Mutating a minibinder against a bacterial histidine kinase

The target is a bacterial histidine kinase, possibly just one domain of it: MALILVIDDSTFQRHMIRTMVESAGHHVLEASNGREGLQLLGSKKPDCVLMDLIMPELNGFSMLKTFQGSHSKIPVVIVTADIQQSTYKQCLELGAVAVLNKPLRPDELHKTIQKALGVKDQAA

The starting binder has 91 residues: SMTLDKAEEKLQELIDLAEEAKKMPDPSDSIIEQIMRLIIKVYVGFMMFPGDKRAKRIAKRLKKAAKKVKKLFKKNGRSTDDVDELLALLN

Modelled complex:
Amino acid sequence: MALILVIDDSTFQRHMIRTMVESAGHHVLEASNGREGLQLLGSKKPDCVLMDLIMPELNGFSMLKTFQGSHSKIPVVIVTADIQQSTYKQCLELGAVAVLNKPLRPDELHKTIQKALGVKDQAA
Amino acid sequence: SMTLDKAEEKLQELIDLAEEAKKMPDPSDSIIEQIMRLIIKVYVGFMMFPGDKRAKRIAKRLKKAAKKVKKLFKKNGRSTDDVDELLALLN
Repeated sequence: MALILVIDDSTFQRHMIRTMVESAGHHVLEASNGREGLQLLGSKKPDCVLMDLIMPELNGFSMLKTFQGSHSKIPVVIVTADIQQSTYKQCLELGAVAVLNKPLRPDELHKTIQKALGVKDQAA
Repeated sequence: SMTLDKAEEKLQELIDLAEEAKKMPDPSDSIIEQIMRLIIKVYVGFMMFPGDKRAKRIAKRLKKAAKKVKKLFKKNGRSTDDVDELLALLN
């Protein structure tokens, strides 16, 4: 059981991701934008972040850049509708541990979360 | 299958709530939110069992219910964007 921060500006997508994460036995923190996500990341210290790439105002690339160079060891998984390979590569270069395409499959999301949590454990 | 039993239970709850809301002159925001949460629970529930024949039957029933929910939301001036997104996932 882990604490997962979900950052997505779509109420529907956020509820969908929450339902999938909870079905794997994890707890969820929700954020509807990047600013709220940063506040929760600092105050609640989740075990993993699932973050939408395309958000108004403070998008996922900007969020990843904010995490890059910090001593934060919290793994970030990007979830995006953008299927371009250049986007995928850019997210990984900015420190994302994985990139998943919408629409999400519960089994794929569960496996990705487990791998992300395993990366955190190995780094410790 | 405990998860498919739960998905079917939530599907029946969705069908019942949508029929109740259809009779209301102006369903509350809480009822609209509850309908969408039920739709999502059903969807995630059967998606845990890809290829299962019972899961496929639940998906077909959800699609039918979601089309009725779309008409309900449209009649009451509610956004259908979320329902449309769910319907696209069911195709």

The site combines a target helix carrying F12, H15, M16, T19 and M20 with a neighboring patch around P106 and H110. The binder lays helix 2 across both, while helix 4 sits beside F12. None of these binders has been made or tested, so every structure and binding effect here is a prediction. Each candidate is compared with its parent, the best design up to that point.

1. What happens when the binder takes M to V at position 36, I to Q at 40, V to F at 44 and D to W at 82? Result: The candidate ranks far lower, with no reliable placement on the target. In the parent, M36, I40 and D82 all touch the target's F12, and V44 lies against T19 and M20. Adding polarity and bulk across this greasy surface may spoil the fit, but no single mutation can be blamed.

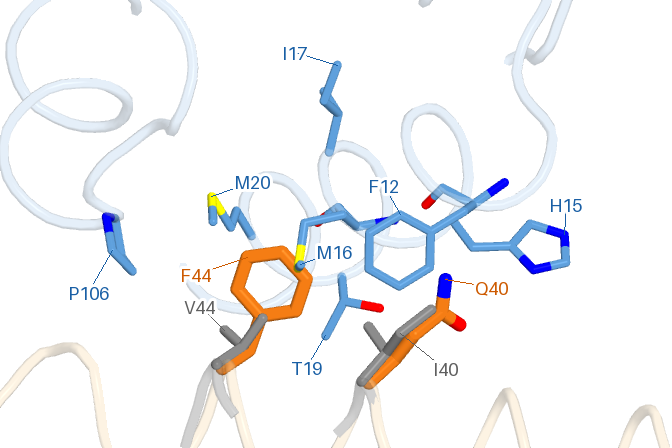
I to Q at 40 and V to F at 44, overlaid on the parent's pose near F12, M16, T19 and M20, with old side chains gray, new ones orange and target residues blue. In every panel, a dashed line is a polar contact in that particular model; a bond that most other predictions lack is treated as absent in the text.

2. What about I to Y at position 40 alone? Result: Predicted binding is improved, and this becomes the parent. Y40, on helix 2, meets the same target residues as isoleucine did: F12, H15, M16 and T19. Its broad ring probably covers this partly aromatic surface better. The binder's V44 also gains contact with P106, while M36 leaves F12 and E85 loses its hydrogen bond to the target's Q13.

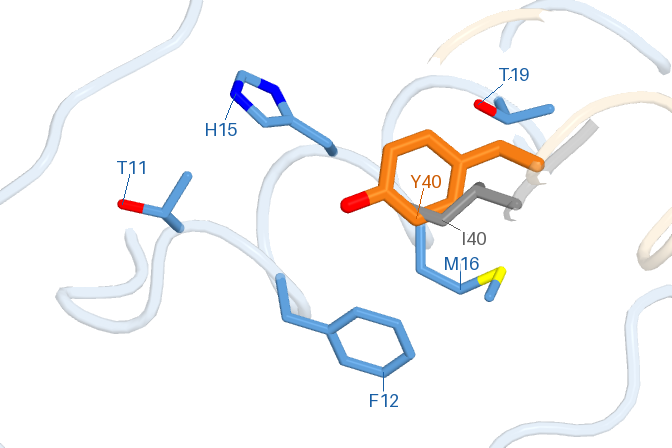
I to Y at position 40, with the target's F12, H15, M16 and T19.

3. Does Q to R at position 34 make a difference? Result: Predicted binding is essentially unchanged, and the parent stays. Although this position is on helix 2, neither side chain makes lasting contact with the target, so the added charge appears to have no partner there.

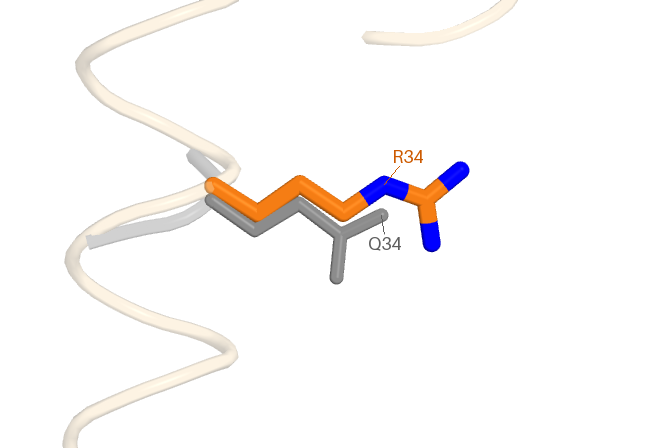
Q to R at position 34, with no target residue close enough to draw.

4. How does V to Y at position 44 fare? Result: The modelled interface deteriorates sharply. The parent's V44 nestles against the target's T19, M20 and P106, whereas the tyrosine candidate has no dependable pose. A large ring probably cannot fit where helix 2 passes so close to the target.

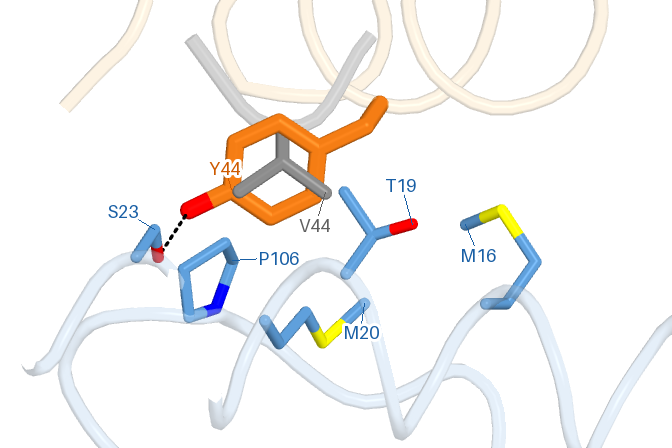
V to Y at position 44, near the target's T19, M20 and P106.

5. What does L to F at position 86 do? Result: The mutation is computed to be unfavorable. On helix 4, leucine touches the target's F12, and phenylalanine reaches M16 as well. However, the binder's L89 loses its own contact with F12, suggesting that the ring gains ground at a neighbor's expense.

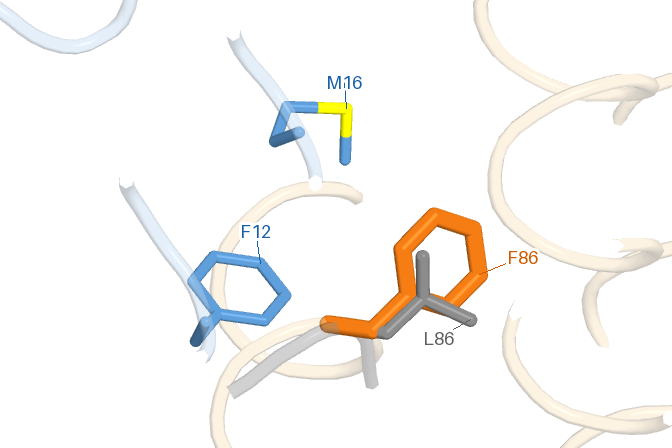
L to F at position 86, beside the target's F12 and M16.

6. And L to F at position 89? Result: This candidate ranks far below the parent. L89, near the end of helix 4, began beside the target's P103 but rests on F12 in the current parent. With phenylalanine, the complex cannot be modelled with confidence, perhaps because a rigid ring fits this corner less easily than leucine.

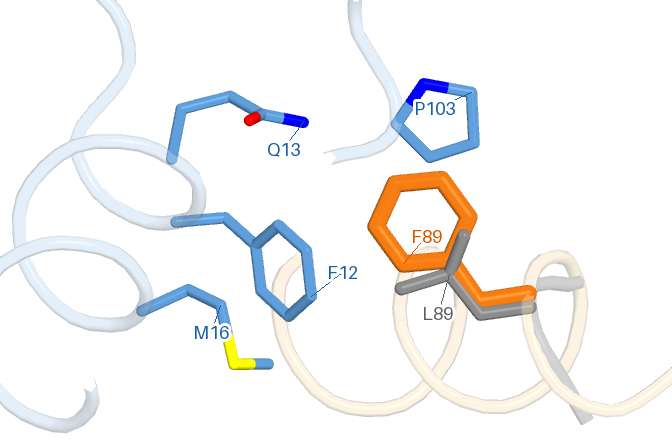
L to F at position 89, with the target's F12, Q13, M16 and P103.

7. What comes of combining K to L at position 41, A to V at 65, E to K at 85 and L to V at 86? Result: Predicted binding is reduced. L41 settles against the target's T19, which lysine only grazed, and V65 on helix 3 stays clear of the target. Positions 85 and 86 both still touch F12. These contacts do not explain the decline, and the four effects cannot be separated.

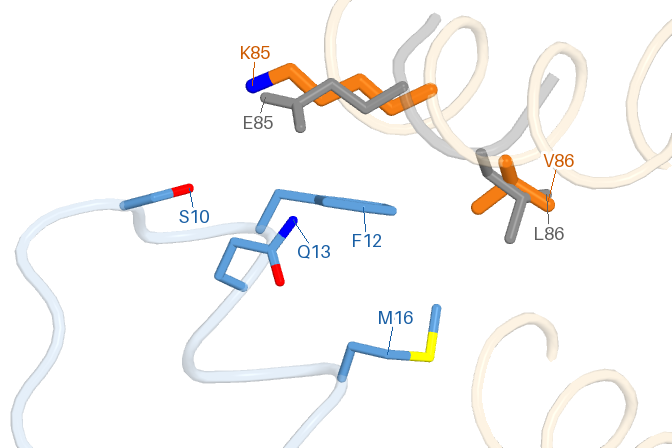
E to K at 85 and L to V at 86, near the target's S10, F12, Q13 and M16.

8. Does A to K at position 88 matter? Result: The ranking is about the same, so alanine stays. Neither residue engages the target from this spot on helix 4, and the lysine presumably extends into solvent.

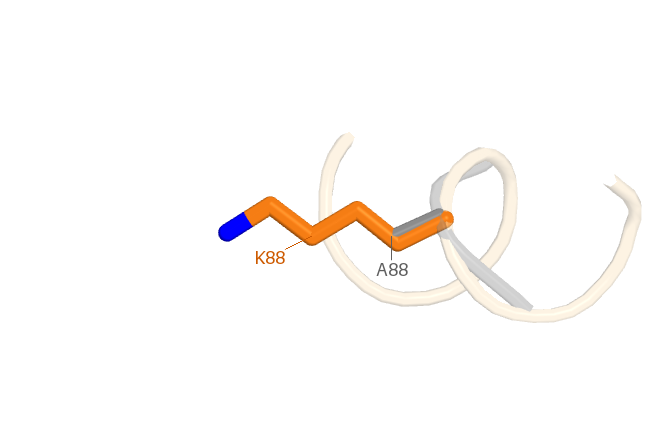
A to K at position 88, with no target residue within drawing range.

9. How about E to K at position 9, I to T at 31, F to E at 49 and E to K at 85? Result: The candidate ranks higher, and all four mutations pass into the new parent. Positions 9 (helix 1), 31 (helix 2) and 49 (a loop) have no steady hold on the target before or after. K85 leans on the target's F12, as glutamate did. A more polar surface or altered charge balance might help, but the contacts offer no explanation. K85 also appeared in the lower-ranked candidate 7 and cannot be credited alone.

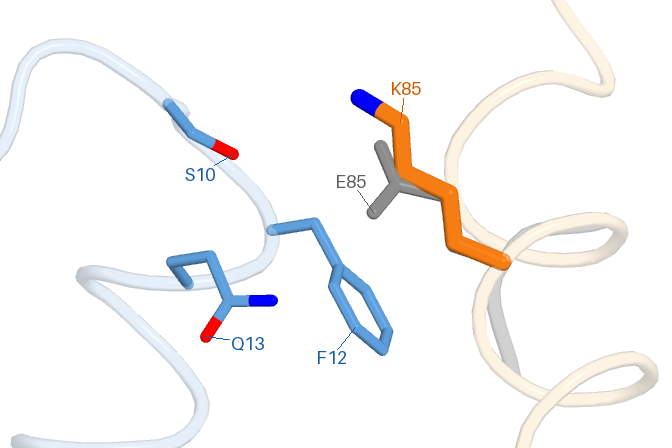
E to K at position 85, near the target's S10, F12 and Q13.

10. What follows from K to L at position 41, T to S at 80, L to V at 86 and N to Q at 91? Result: The combination is computed to be unfavorable. Again L41 gains a closer contact with the target's T19 and V86 keeps F12, while loop positions 80 and 91 stay out of the interface. Sharing L41 and V86 with candidate 7 makes that pair suspect, though neither is tried alone.

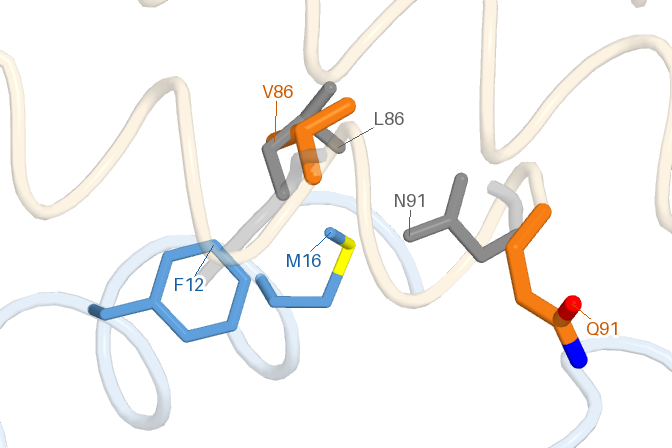
L to V at 86 and N to Q at 91, with the target's F12 and M16.

11. What is the effect of M to N at position 48? Result: Predicted binding is greatly reduced. From the end of helix 2, the parent's M48 spans the target's P106, D107 and H110. Asparagine keeps P106 and D107 but loses H110, and a new contact between the binder's M47 and the target's M20 does not compensate. This patch seems to need methionine's reach and nonpolar surface.

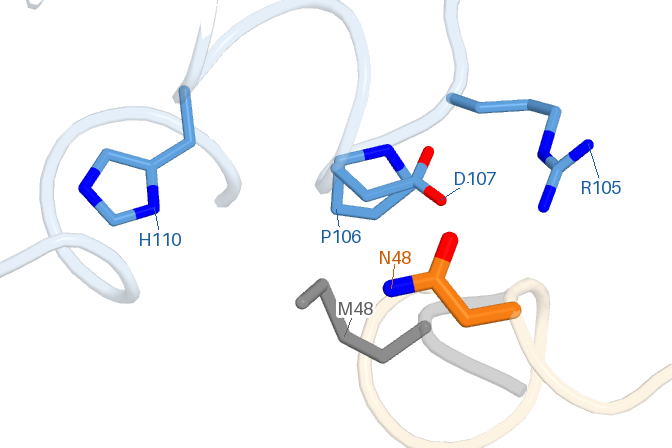
M to N at position 48, facing the target's P106, D107 and H110.

12. Where does D to E at position 82 lead? Result: The modelled interface improves, making this the parent. Aspartate on helix 4 touches only the target's F12, while glutamate also meets T11 and hydrogen bonds to H15. The extra methylene likely brings the carboxylate within reach of the histidine. The gain comes even though the binder's L86 loosens from F12 and its R37 moves near the target's similarly charged R18.

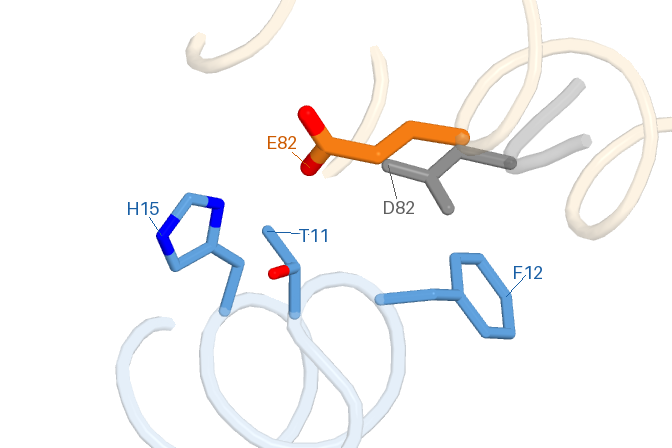
D to E at position 82, with the target's T11, F12 and H15.

13. What if the same residue goes from E to R at position 82? Result: The candidate ranks lower. Arginine keeps the target's F12 but gives up T11 and the hydrogen bond to H15. The binder's L86 returns to F12 and its R37 moves away from R18, yet that is not enough. Length alone seems insufficient here without a group that can accept a hydrogen bond.

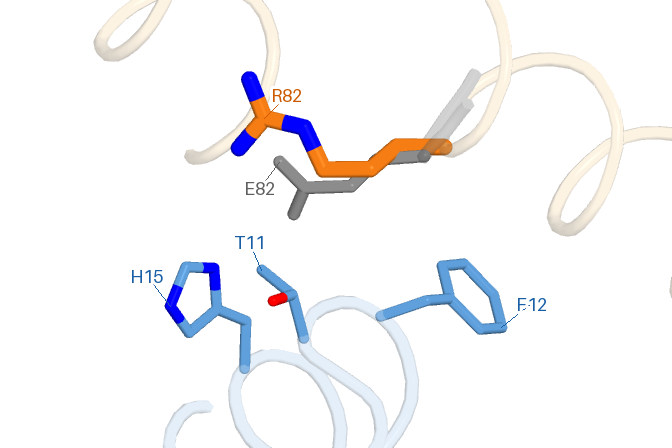
E to R at position 82, beside the target's T11, F12 and H15.

14. How does the binder respond to V to L at position 44? Result: Predicted binding falls steeply, and no trustworthy pose emerges. Leucine is hydrophobic like valine, but is longer and branches farther from the backbone. The space among the target's T19, M20 and P106 appears to select for shape as well as greasiness.

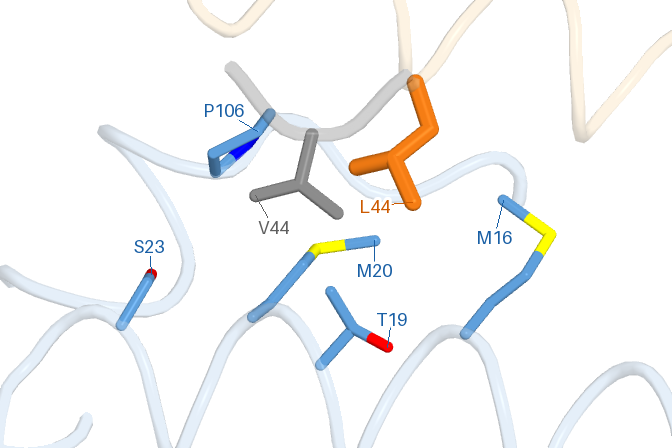
V to L at position 44, near the target's T19, M20 and P106.

15. And V to I at position 44? Result: This mutation is computed to be strongly unfavorable. Isoleucine retains valine's branching and still touches the target's T19 and M20, but it loses P106, and the binder's M48 loses H110. One added carbon may be enough to lever helix 2 away from that patch.

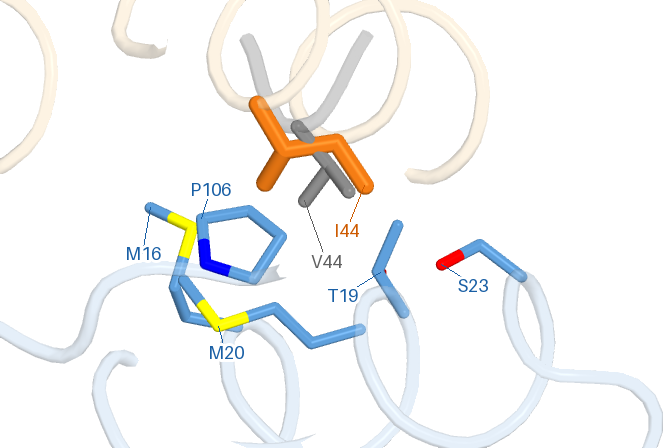
V to I at position 44, among the target's T19, M20 and P106.

16. What happens with Y to H at position 40, K to A at 41, V to D at 44 and L to F at 89? Result: The candidate ranks far lower and has no convincing bound arrangement. It shrinks the ring covering the target's F12, H15, M16 and T19, trims a lysine that skims T19, and puts a charge where valine met M20 and P106. Burying that charge is probably costly, but F89 was already very unfavorable alone, so the blame cannot be apportioned.

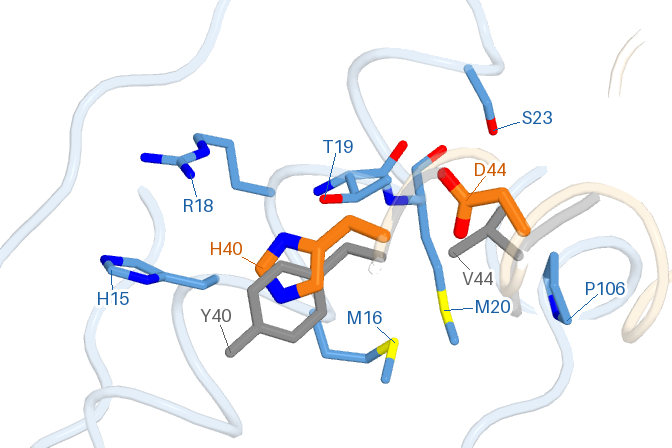
Y to H at 40 and V to D at 44, overlaid on the parent's pose near the target's H15, M16, T19, M20 and P106.

17. Does L to M at position 86 change anything? Result: Predicted binding holds about level, and the parent is retained. L86 now only brushes the target's F12 and M16, while methionine sits more firmly on F12. Its flexible chain seems to be accommodated without offering an advantage.

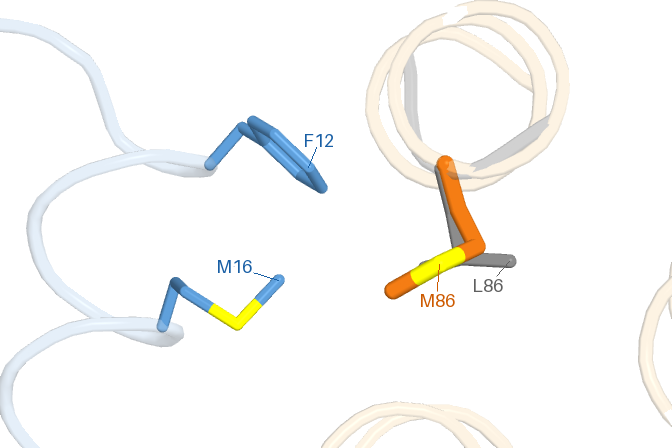
L to M at position 86, next to the target's F12 and M16.

The best design is candidate 12, which ranks far above the start and has a confidently predicted interface. It carries K9, T31, Y40, E49, E82 and K85.

Its sequence is: SMTLDKAEKKLQELIDLAEEAKKMPDPSDSTIEQIMRLIYKVYVGFMMEPGDKRAKRIAKRLKKAAKKVKKLFKKNGRSTDEVDKLLALLN

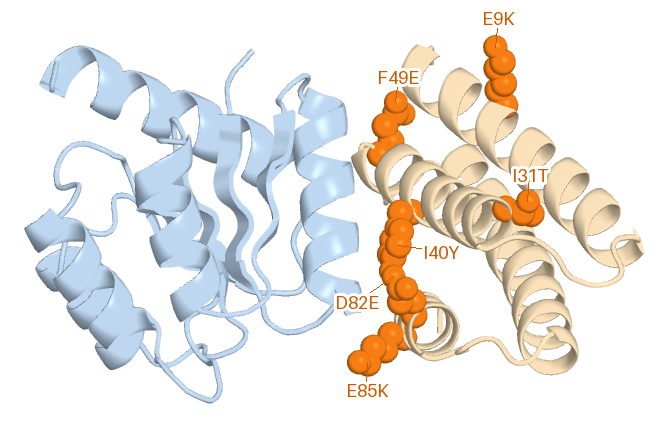
The whole final complex, with the target pale blue, the binder pale orange and side chains that differ from the start as orange spheres.

For this target, the predictions favor a closely fitted, mostly nonpolar face on the binder's helix 2. They prefer tyrosine to isoleucine at 40, over the target's F12, H15, M16 and T19. Position 44 calls for compact valine against T19, M20 and P106, and 48 for a long nonpolar chain such as methionine that reaches H110. The binder's Y43 on M16, M47 on P106 and R37 in a salt bridge with E22 complete this face, though none is varied.

On helix 4, the predictions favor glutamate at 82 for its hydrogen bond to the target's H15, leucine or methionine at 86, and leucine at 89, which joins K85 against F12. They argue against anything larger than valine at 44, a short polar residue at 48, arginine at 82 and phenylalanine at 86 or 89. Adding positive charge at 34 or 88, away from the contacts, makes little computed difference.